Tuning a nanobody against an XRE-family helix-turn-helix domain

The target was the XRE-family helix-turn-helix domain of a DNA-binding transcriptional regulator from Romboutsia. The site took in a helix near the N-terminus, the loop after it and a stretch near the C-terminus.

Target sequence: MTKELRKLRTDFDYTQSDLAELLGLKQTSSYSRKENGKVAFSIEEVKKLKQIFKLSTEDVVKIFLN

Starting nanobody (122 residues): QVQLVESGGGVVQAGGSLRLSCAASGSDFTVLKMAWYRQAPGNVRRLVAAIGRIRGRTNYEDSVRGRFTISRDNAENTVSLQMNSLKPEDTAIYYCNVRVYRGGSLRADESWGQGTQVTVSS

A model of the two together, with the target as the first chain:
């Protein structure tokens, strides 16, 4: 969930701004709202996060479909 | 399984320099934070320096700031510690520490090297 994603991002040494850029979001606040659970990630964004963090299918389920 | 191979320790005169190196080998993991710790006789193991994966932000113990430089090579999964202006109080066993990520666990695991002795004589 939100805590898992935040920990994963910080462990990989990404800022929220880094992930906003990698997902094609124009503002860091757009990413921040998604990471905090205020706005859902799109399917395309989840696919990108899977590649960025090298997540297994099981990891994706645990993080995003919880 | 991550294997850590440390090198570069030894005996050096005060004011001298040493370069420690640690390579992480293995498969099916991403190396995250890398760090050096040290343990002087009679003391607990303490952080000396750490470096992040992407932005390479560094963190140093106050007593080594300006004298030691941590760096990493992500292509070789290697972390190095350049130690300049060495003092007798830098004498310790130095340990490589890495955090690694493996898919399916959602947590980073920690791995330690065996340690390498650094002795600074006056």

All structures and binding effects here were computed rather than measured, and could be mistaken. Numbering runs sequentially along each chain, not by an antibody scheme.

At the start, the binder's CDR1 lay against target D11 and F12, its CDR2 ran along the loop around target D13, and its CDR3 reached from target L8 and F12 to D59, K62 and I63. Each trial was built on and compared with the working design, meaning the best one so far.

1. R55V in CDR2 with L106E in CDR3 was heavily disfavored by the calculation. No reliable binding arrangement emerged. Binder R55 had formed a salt bridge with target D18, which valine cannot do, and L106 had rested on target D59, K62 and I63, where glutamate would bring a negative charge close to D59. Either replacement could have been responsible.

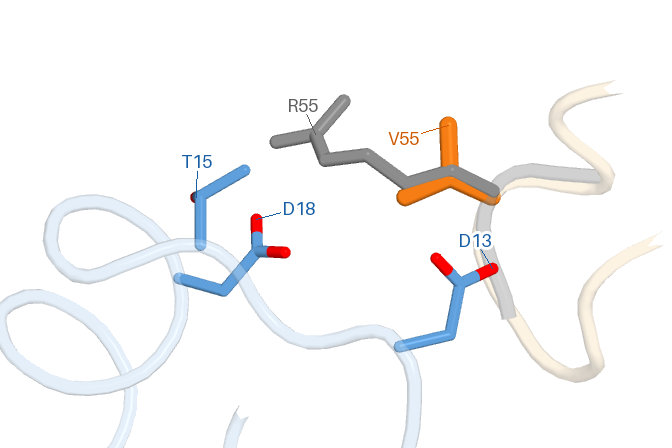
R55V laid onto the earlier design's pose near target D13, T15 and D18, with the old side chain gray, the new one orange and target residues blue. Only one of the repeated predictions is pictured each time, with dashes for its possible hydrogen bonds; the text follows the consensus of the predictions, so the two can differ.

2. L32V in CDR1 left predicted affinity about the same and was not kept. Valine covered target D11 and F12 as leucine had, so a slightly smaller hydrophobic side chain seemed adequate. Binder Y101 also moved its hydrogen bond from target D59 to D11.

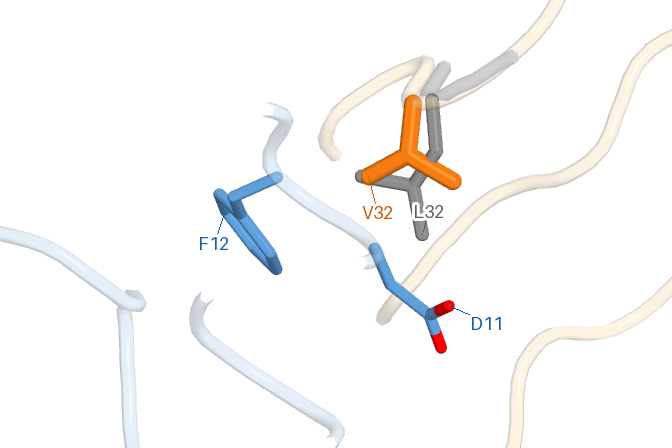
L32V beside target D11 and F12.

3. With L32T and Y101E, predicted affinity decreased sharply. The model could not place this variant with confidence. Both original side chains had touched target F12, and Y101 also met target L8, so the pair probably stripped too much nonpolar cover from that patch.

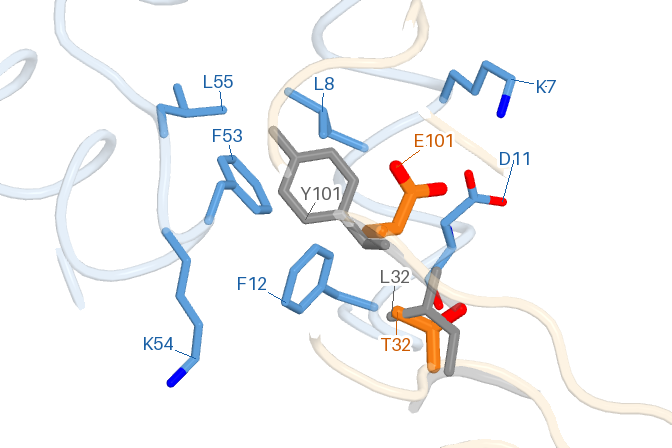
Y101E and L32T with target K7, L8, D11, F12, F53, K54 and L55.

4. Y101F with G104R, both in CDR3, was neither favored nor disfavored by the calculation, and the working design stayed. Phenylalanine gave up the hydrogen bond to target D59 but added target L55 to its contacts with L8 and F12. Arginine lost the glycine's backbone hydrogen bond to D59 and only grazed that residue, despite their opposite charges.

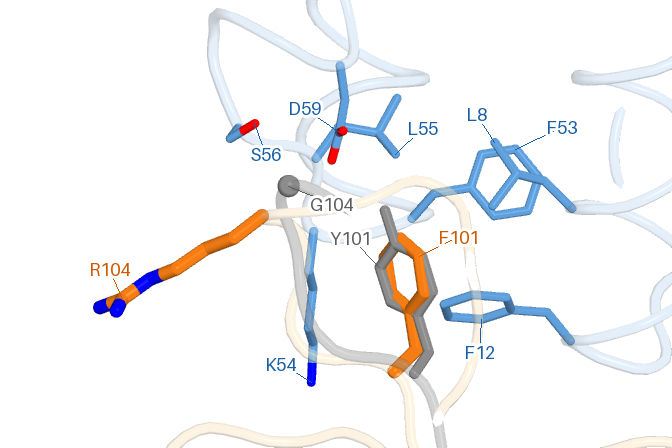
Y101F and G104R with target L8, F12, F53, K54, L55, S56 and D59.

5. The G52L variant, altered in CDR2, was expected to be a weaker binder. Glycine had made only marginal contact with target D13, yet with leucine there was no dependable pose. A bulky side chain may have crowded the loop or changed its shape.

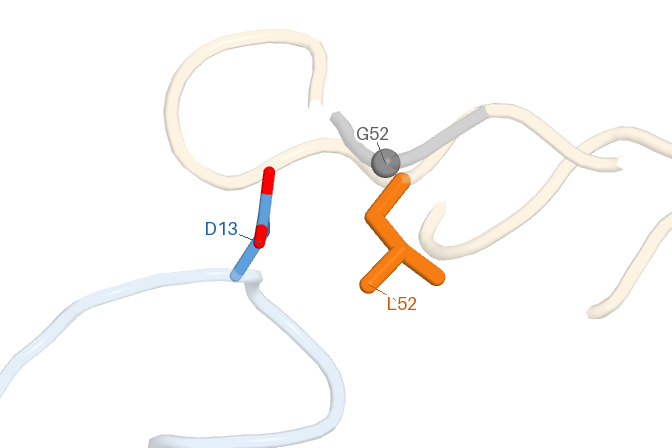
G52L laid onto the earlier design's pose near target D13.

6. Y101F alone increased predicted affinity and became the working design. The ring again lay against target L8, F12 and L55, a nonpolar setting that apparently suited it better without the hydroxyl. Binder R53 also gained hydrogen bonds to target Y14 and the F12 backbone. By comparison, G104R seems to have cancelled this benefit in trial 4.

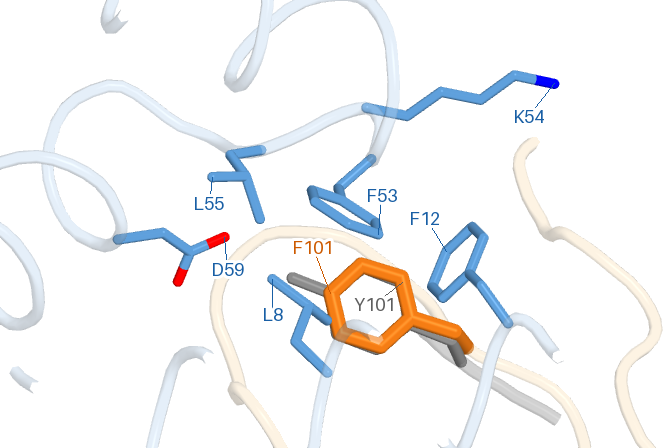
Y101F with target L8, F12, F53, K54, L55 and D59.

7. I54Y in CDR2, with R99K and G103A in CDR3, was favored by the calculation, and all three were carried forward. Tyrosine kept isoleucine's contacts with target D13 and Y14, reached D18 and added a hydrogen bond between its backbone and that of target F12. Where arginine had made no lasting contact, binder K99 formed a salt bridge with target D11, though near the like-charged K7. Alanine settled against target S56, which glycine had only brushed. Binder R53 lost its recently gained hydrogen bonds, and no one replacement could be credited.

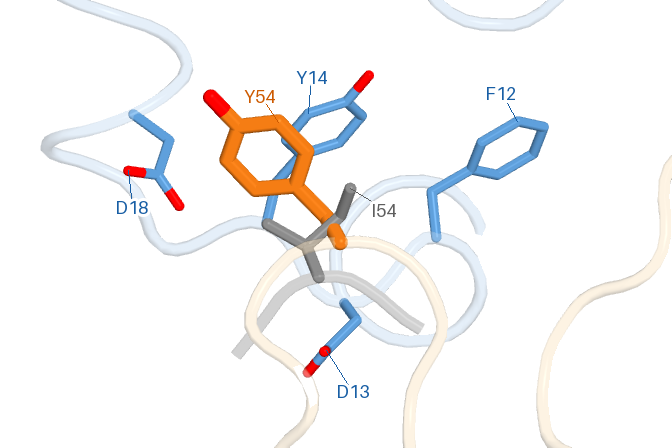
I54Y with target F12, D13, Y14 and D18.

8. F101L decreased predicted affinity. Leucine still met target F12 but no longer L8 or L55, and binder G104 lost its backbone hydrogen bond to target D59. Being hydrophobic was apparently not enough, since spanning the patch seemed to take a ring.

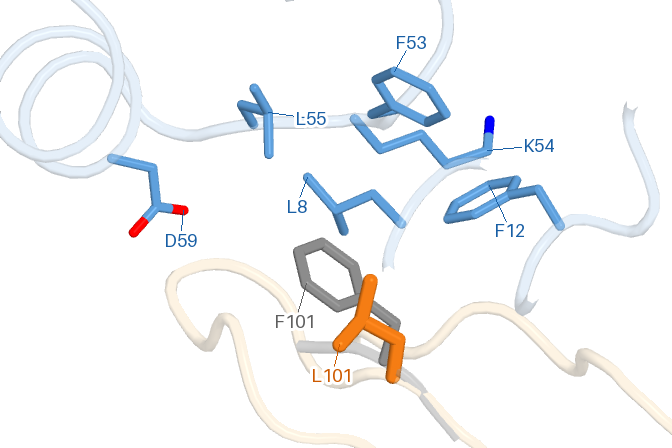
F101L with target L8, F12, F53, K54, L55 and D59.

9. R57S in CDR2 with R107E in CDR3 gave what was expected to be a stronger binder, which became the working design. Serine traded a salt bridge with target D13 for hydrogen bonds to it from both backbone and side chain, a plausible fit for a short polar residue. Binder position 107 made no persistent contact before or after, but a contribution from its charge reversal could not be excluded.

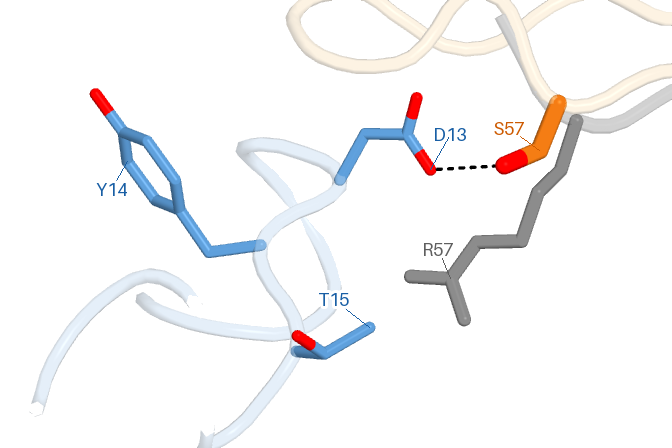
R57S with target D13, Y14 and T15.

10. L32E caused a large decrease in predicted affinity. No convincing complex was modelled. Leucine had sat against target D11 and F12, so glutamate would likely both repel the aspartate and cover the ring poorly.

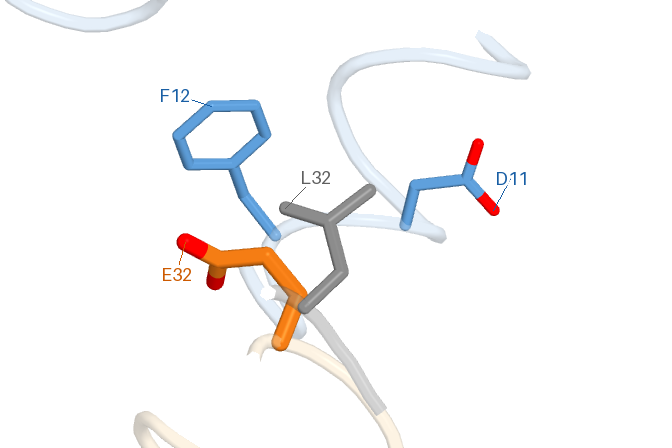
L32E beside target D11 and F12.

11. Combining L32I, R53Y and S105N made no real difference to predicted affinity, and none was kept. Isoleucine preserved leucine's contacts. Tyrosine stayed on target F12 and removed a positive charge near target K54, but lost the backbone hydrogen bond to D13, as did binder Y54. Asparagine, like serine, hardly reached target D59. Gains and losses may have balanced.

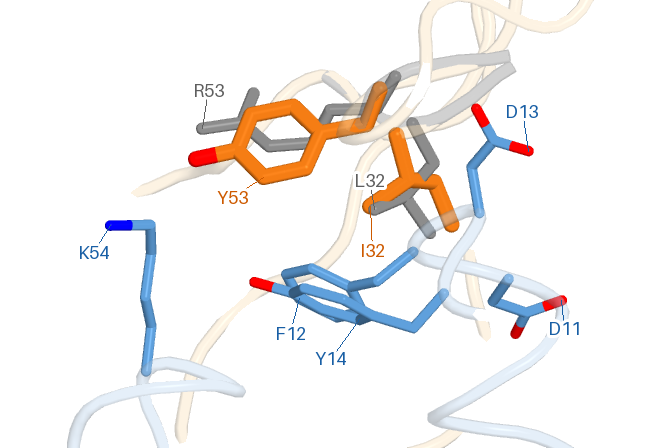
R53Y and L32I with target D11, F12, D13, Y14 and K54.

12. R53Y with G56F, both in CDR2, was expected to bind about as well as the working design, which was retained. Tyrosine again held target F12 without bonding to D13, and binder T30 slipped off F12. Phenylalanine preserved the glycine's backbone hydrogen bond to target D13 and added no packing.

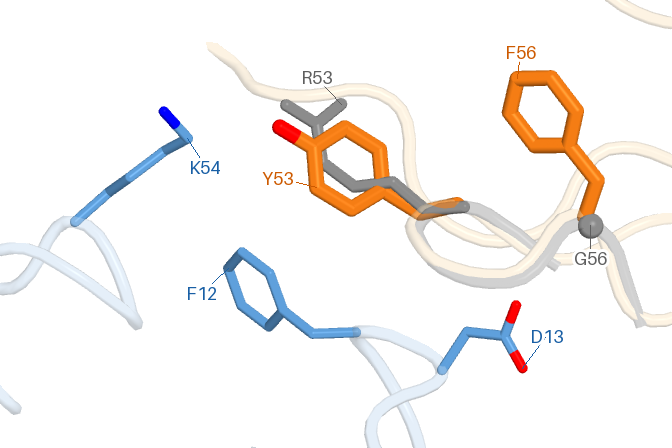
R53Y and G56F with target F12, D13 and K54.

13. The calculation strongly disfavored R53P with Y54I. Binder positions 53 through 56 all lost their backbone hydrogen bonds to target D13, and isoleucine touched only target Y14. Proline lacks a backbone NH and restricts loop shape, making it the likelier culprit, especially as I54 had bonded to D13 in the starting design. The two were not separated, however.

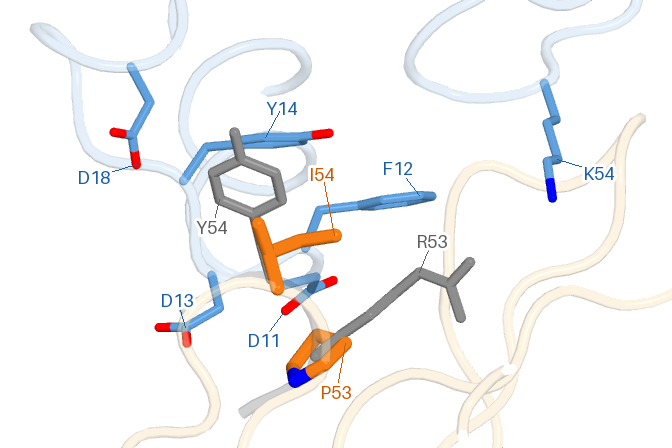
Y54I and R53P with target D11, F12, D13, Y14, D18 and K54.

14. Y54W was expected to make a weaker binder. Tryptophan reproduced tyrosine's interactions with target F12, D13, Y14 and D18, and binder R55 even picked up contact with target T15. The contacts did not explain the decrease.

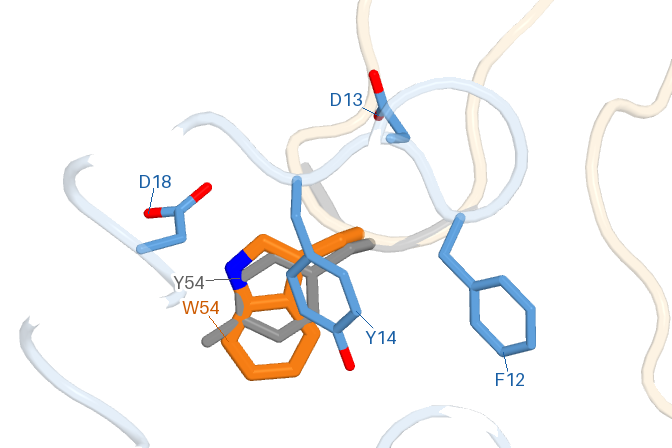
Y54W with target F12, D13, Y14 and D18.

15. After L32I and R53Y, predicted affinity was essentially unchanged, so the working design stood. As in trial 11, both side chains stayed on target F12, while binder positions 53 and 54 lost backbone hydrogen bonds to target D13. Leaving out S105N made no evident difference here.

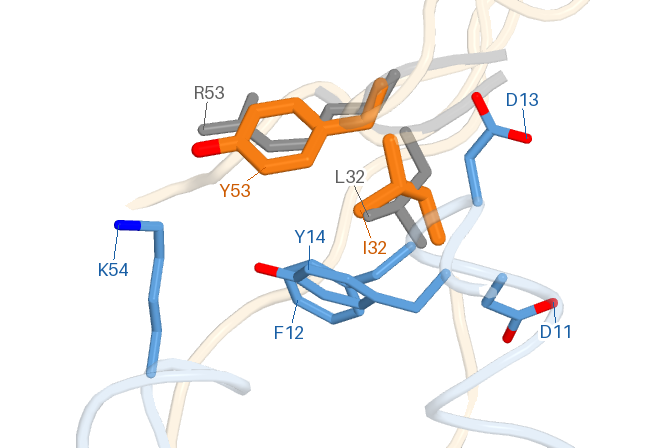
R53Y and L32I with target D11, F12, D13, Y14 and K54.

16. A variant carrying L32K, R53F and F101I was expected to be a much weaker binder. Its position on the target was uncertain. All three original residues had contacted target F12. Placing a charge at binder position 32 and removing the ring at 101 were both plausible causes, in line with trials 10 and 8.

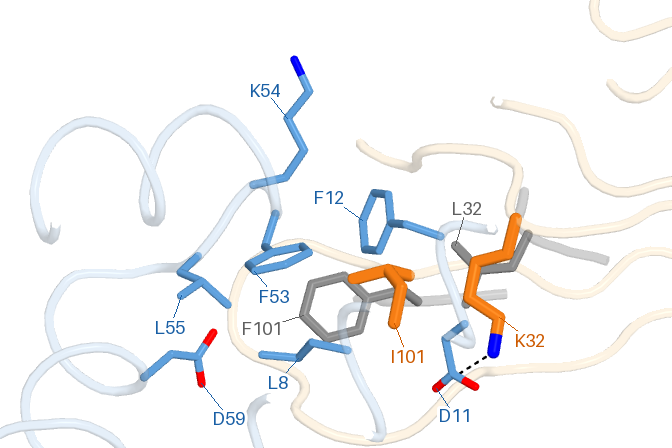
F101I and L32K with target L8, D11, F12, F53, K54, L55 and D59.

17. G56F with S105N increased predicted affinity, and both entered the working design. The contacts offered no clear reason. Phenylalanine kept the backbone hydrogen bond to target D13, asparagine still only skimmed target D59, and binder Y54 lost its backbone bond to target F12. Each replacement had earlier appeared alongside R53Y without a gain, but neither was tested alone.

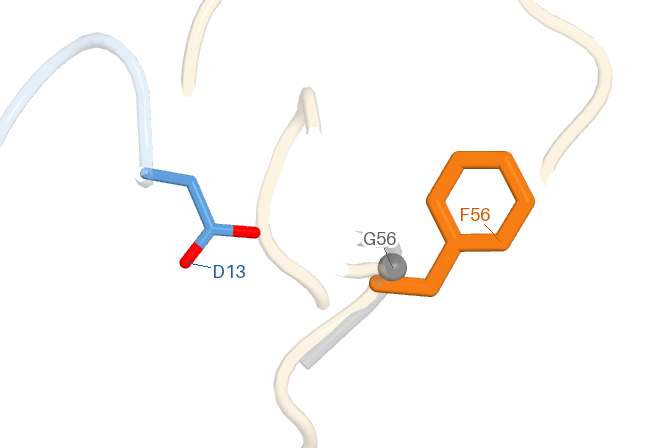
G56F beside target D13.

18. F56I with G104F was strongly disfavored by the calculation. Isoleucine lost the backbone hydrogen bond to target D13, as did neighboring binder S57, perhaps because a beta-branched residue strained the loop. The new phenylalanine leaned on target S56 and E58 and kept the backbone bond to D59, but lost the one to S56. Binder R53 also left target F12. With both loops disturbed, the blame could not be divided.

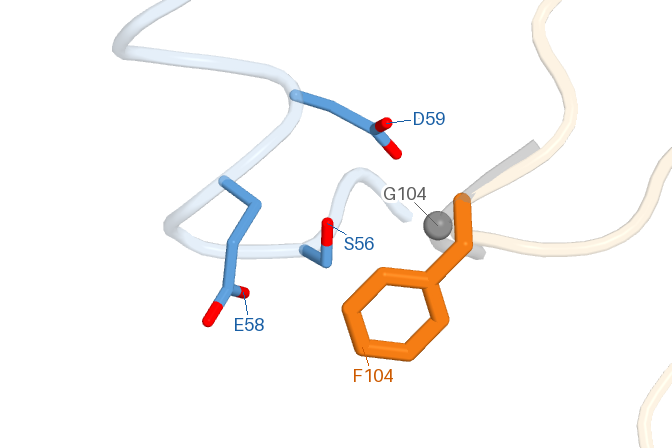
G104F with target S56, E58 and D59.

19. With L32A, predicted affinity decreased. Alanine no longer reached target F12 and scarcely met D11, and binder G104 lost its backbone hydrogen bond to target S56. A methyl group was probably too small for a space that valine had filled adequately.

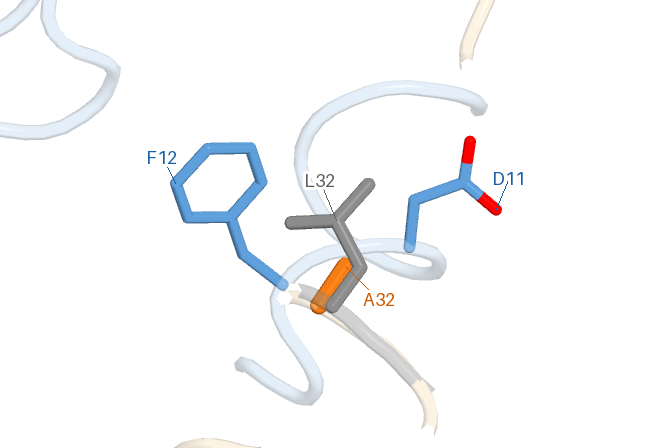
L32A beside target D11 and F12.

The best design overall came from trial 17 and carried I54Y, G56F, R57S, R99K, Y101F, G103A, S105N and R107E. It was expected to be a much stronger binder than the starting nanobody, although its interface was modelled with only moderate confidence.

Final sequence: QVQLVESGGGVVQAGGSLRLSCAASGSDFTVLKMAWYRQAPGNVRRLVAAIGRYRFSTNYEDSVRGRFTISRDNAENTVSLQMNSLKPEDTAIYYCNVKVFRAGNLEADESWGQGTQVTVSS

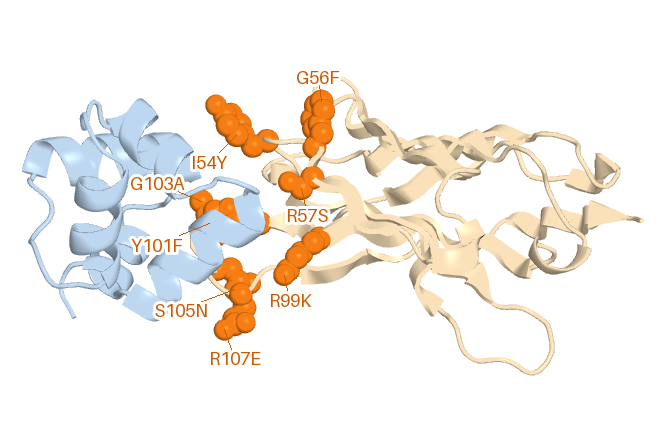
The whole final complex, with the target pale blue, the binder pale orange and side chains that differ from the start shown as orange spheres.

For this target, the predictions favored nonpolar cover over F12 and its neighbors. At binder position 101, phenylalanine spanned target L8, F12 and L55 and was preferred to tyrosine or leucine. Binder position 32 called for a medium-sized hydrophobic residue: leucine or valine, with isoleucine tolerated in combinations. Alanine and especially glutamate were disfavored there.

The predictions also favored a CDR2 whose backbone, from positions 53 to 57, could hydrogen-bond to target D13. Tyrosine was preferred to tryptophan at binder position 54, and F56 and S57 arrived in favored combinations. Around these two anchors, the best design paired binder R55 with target D18 and binder K99 with target D11, held the backbone of binder G104 against target S56 and D59, and laid binder L106 on target D59, K62 and I63.

The calculation argued against bulk at binder position 52. On less certain evidence from combined replacements, it also discouraged proline at 53, isoleucine at 56, large side chains at 104, and giving up R55 and L106 together.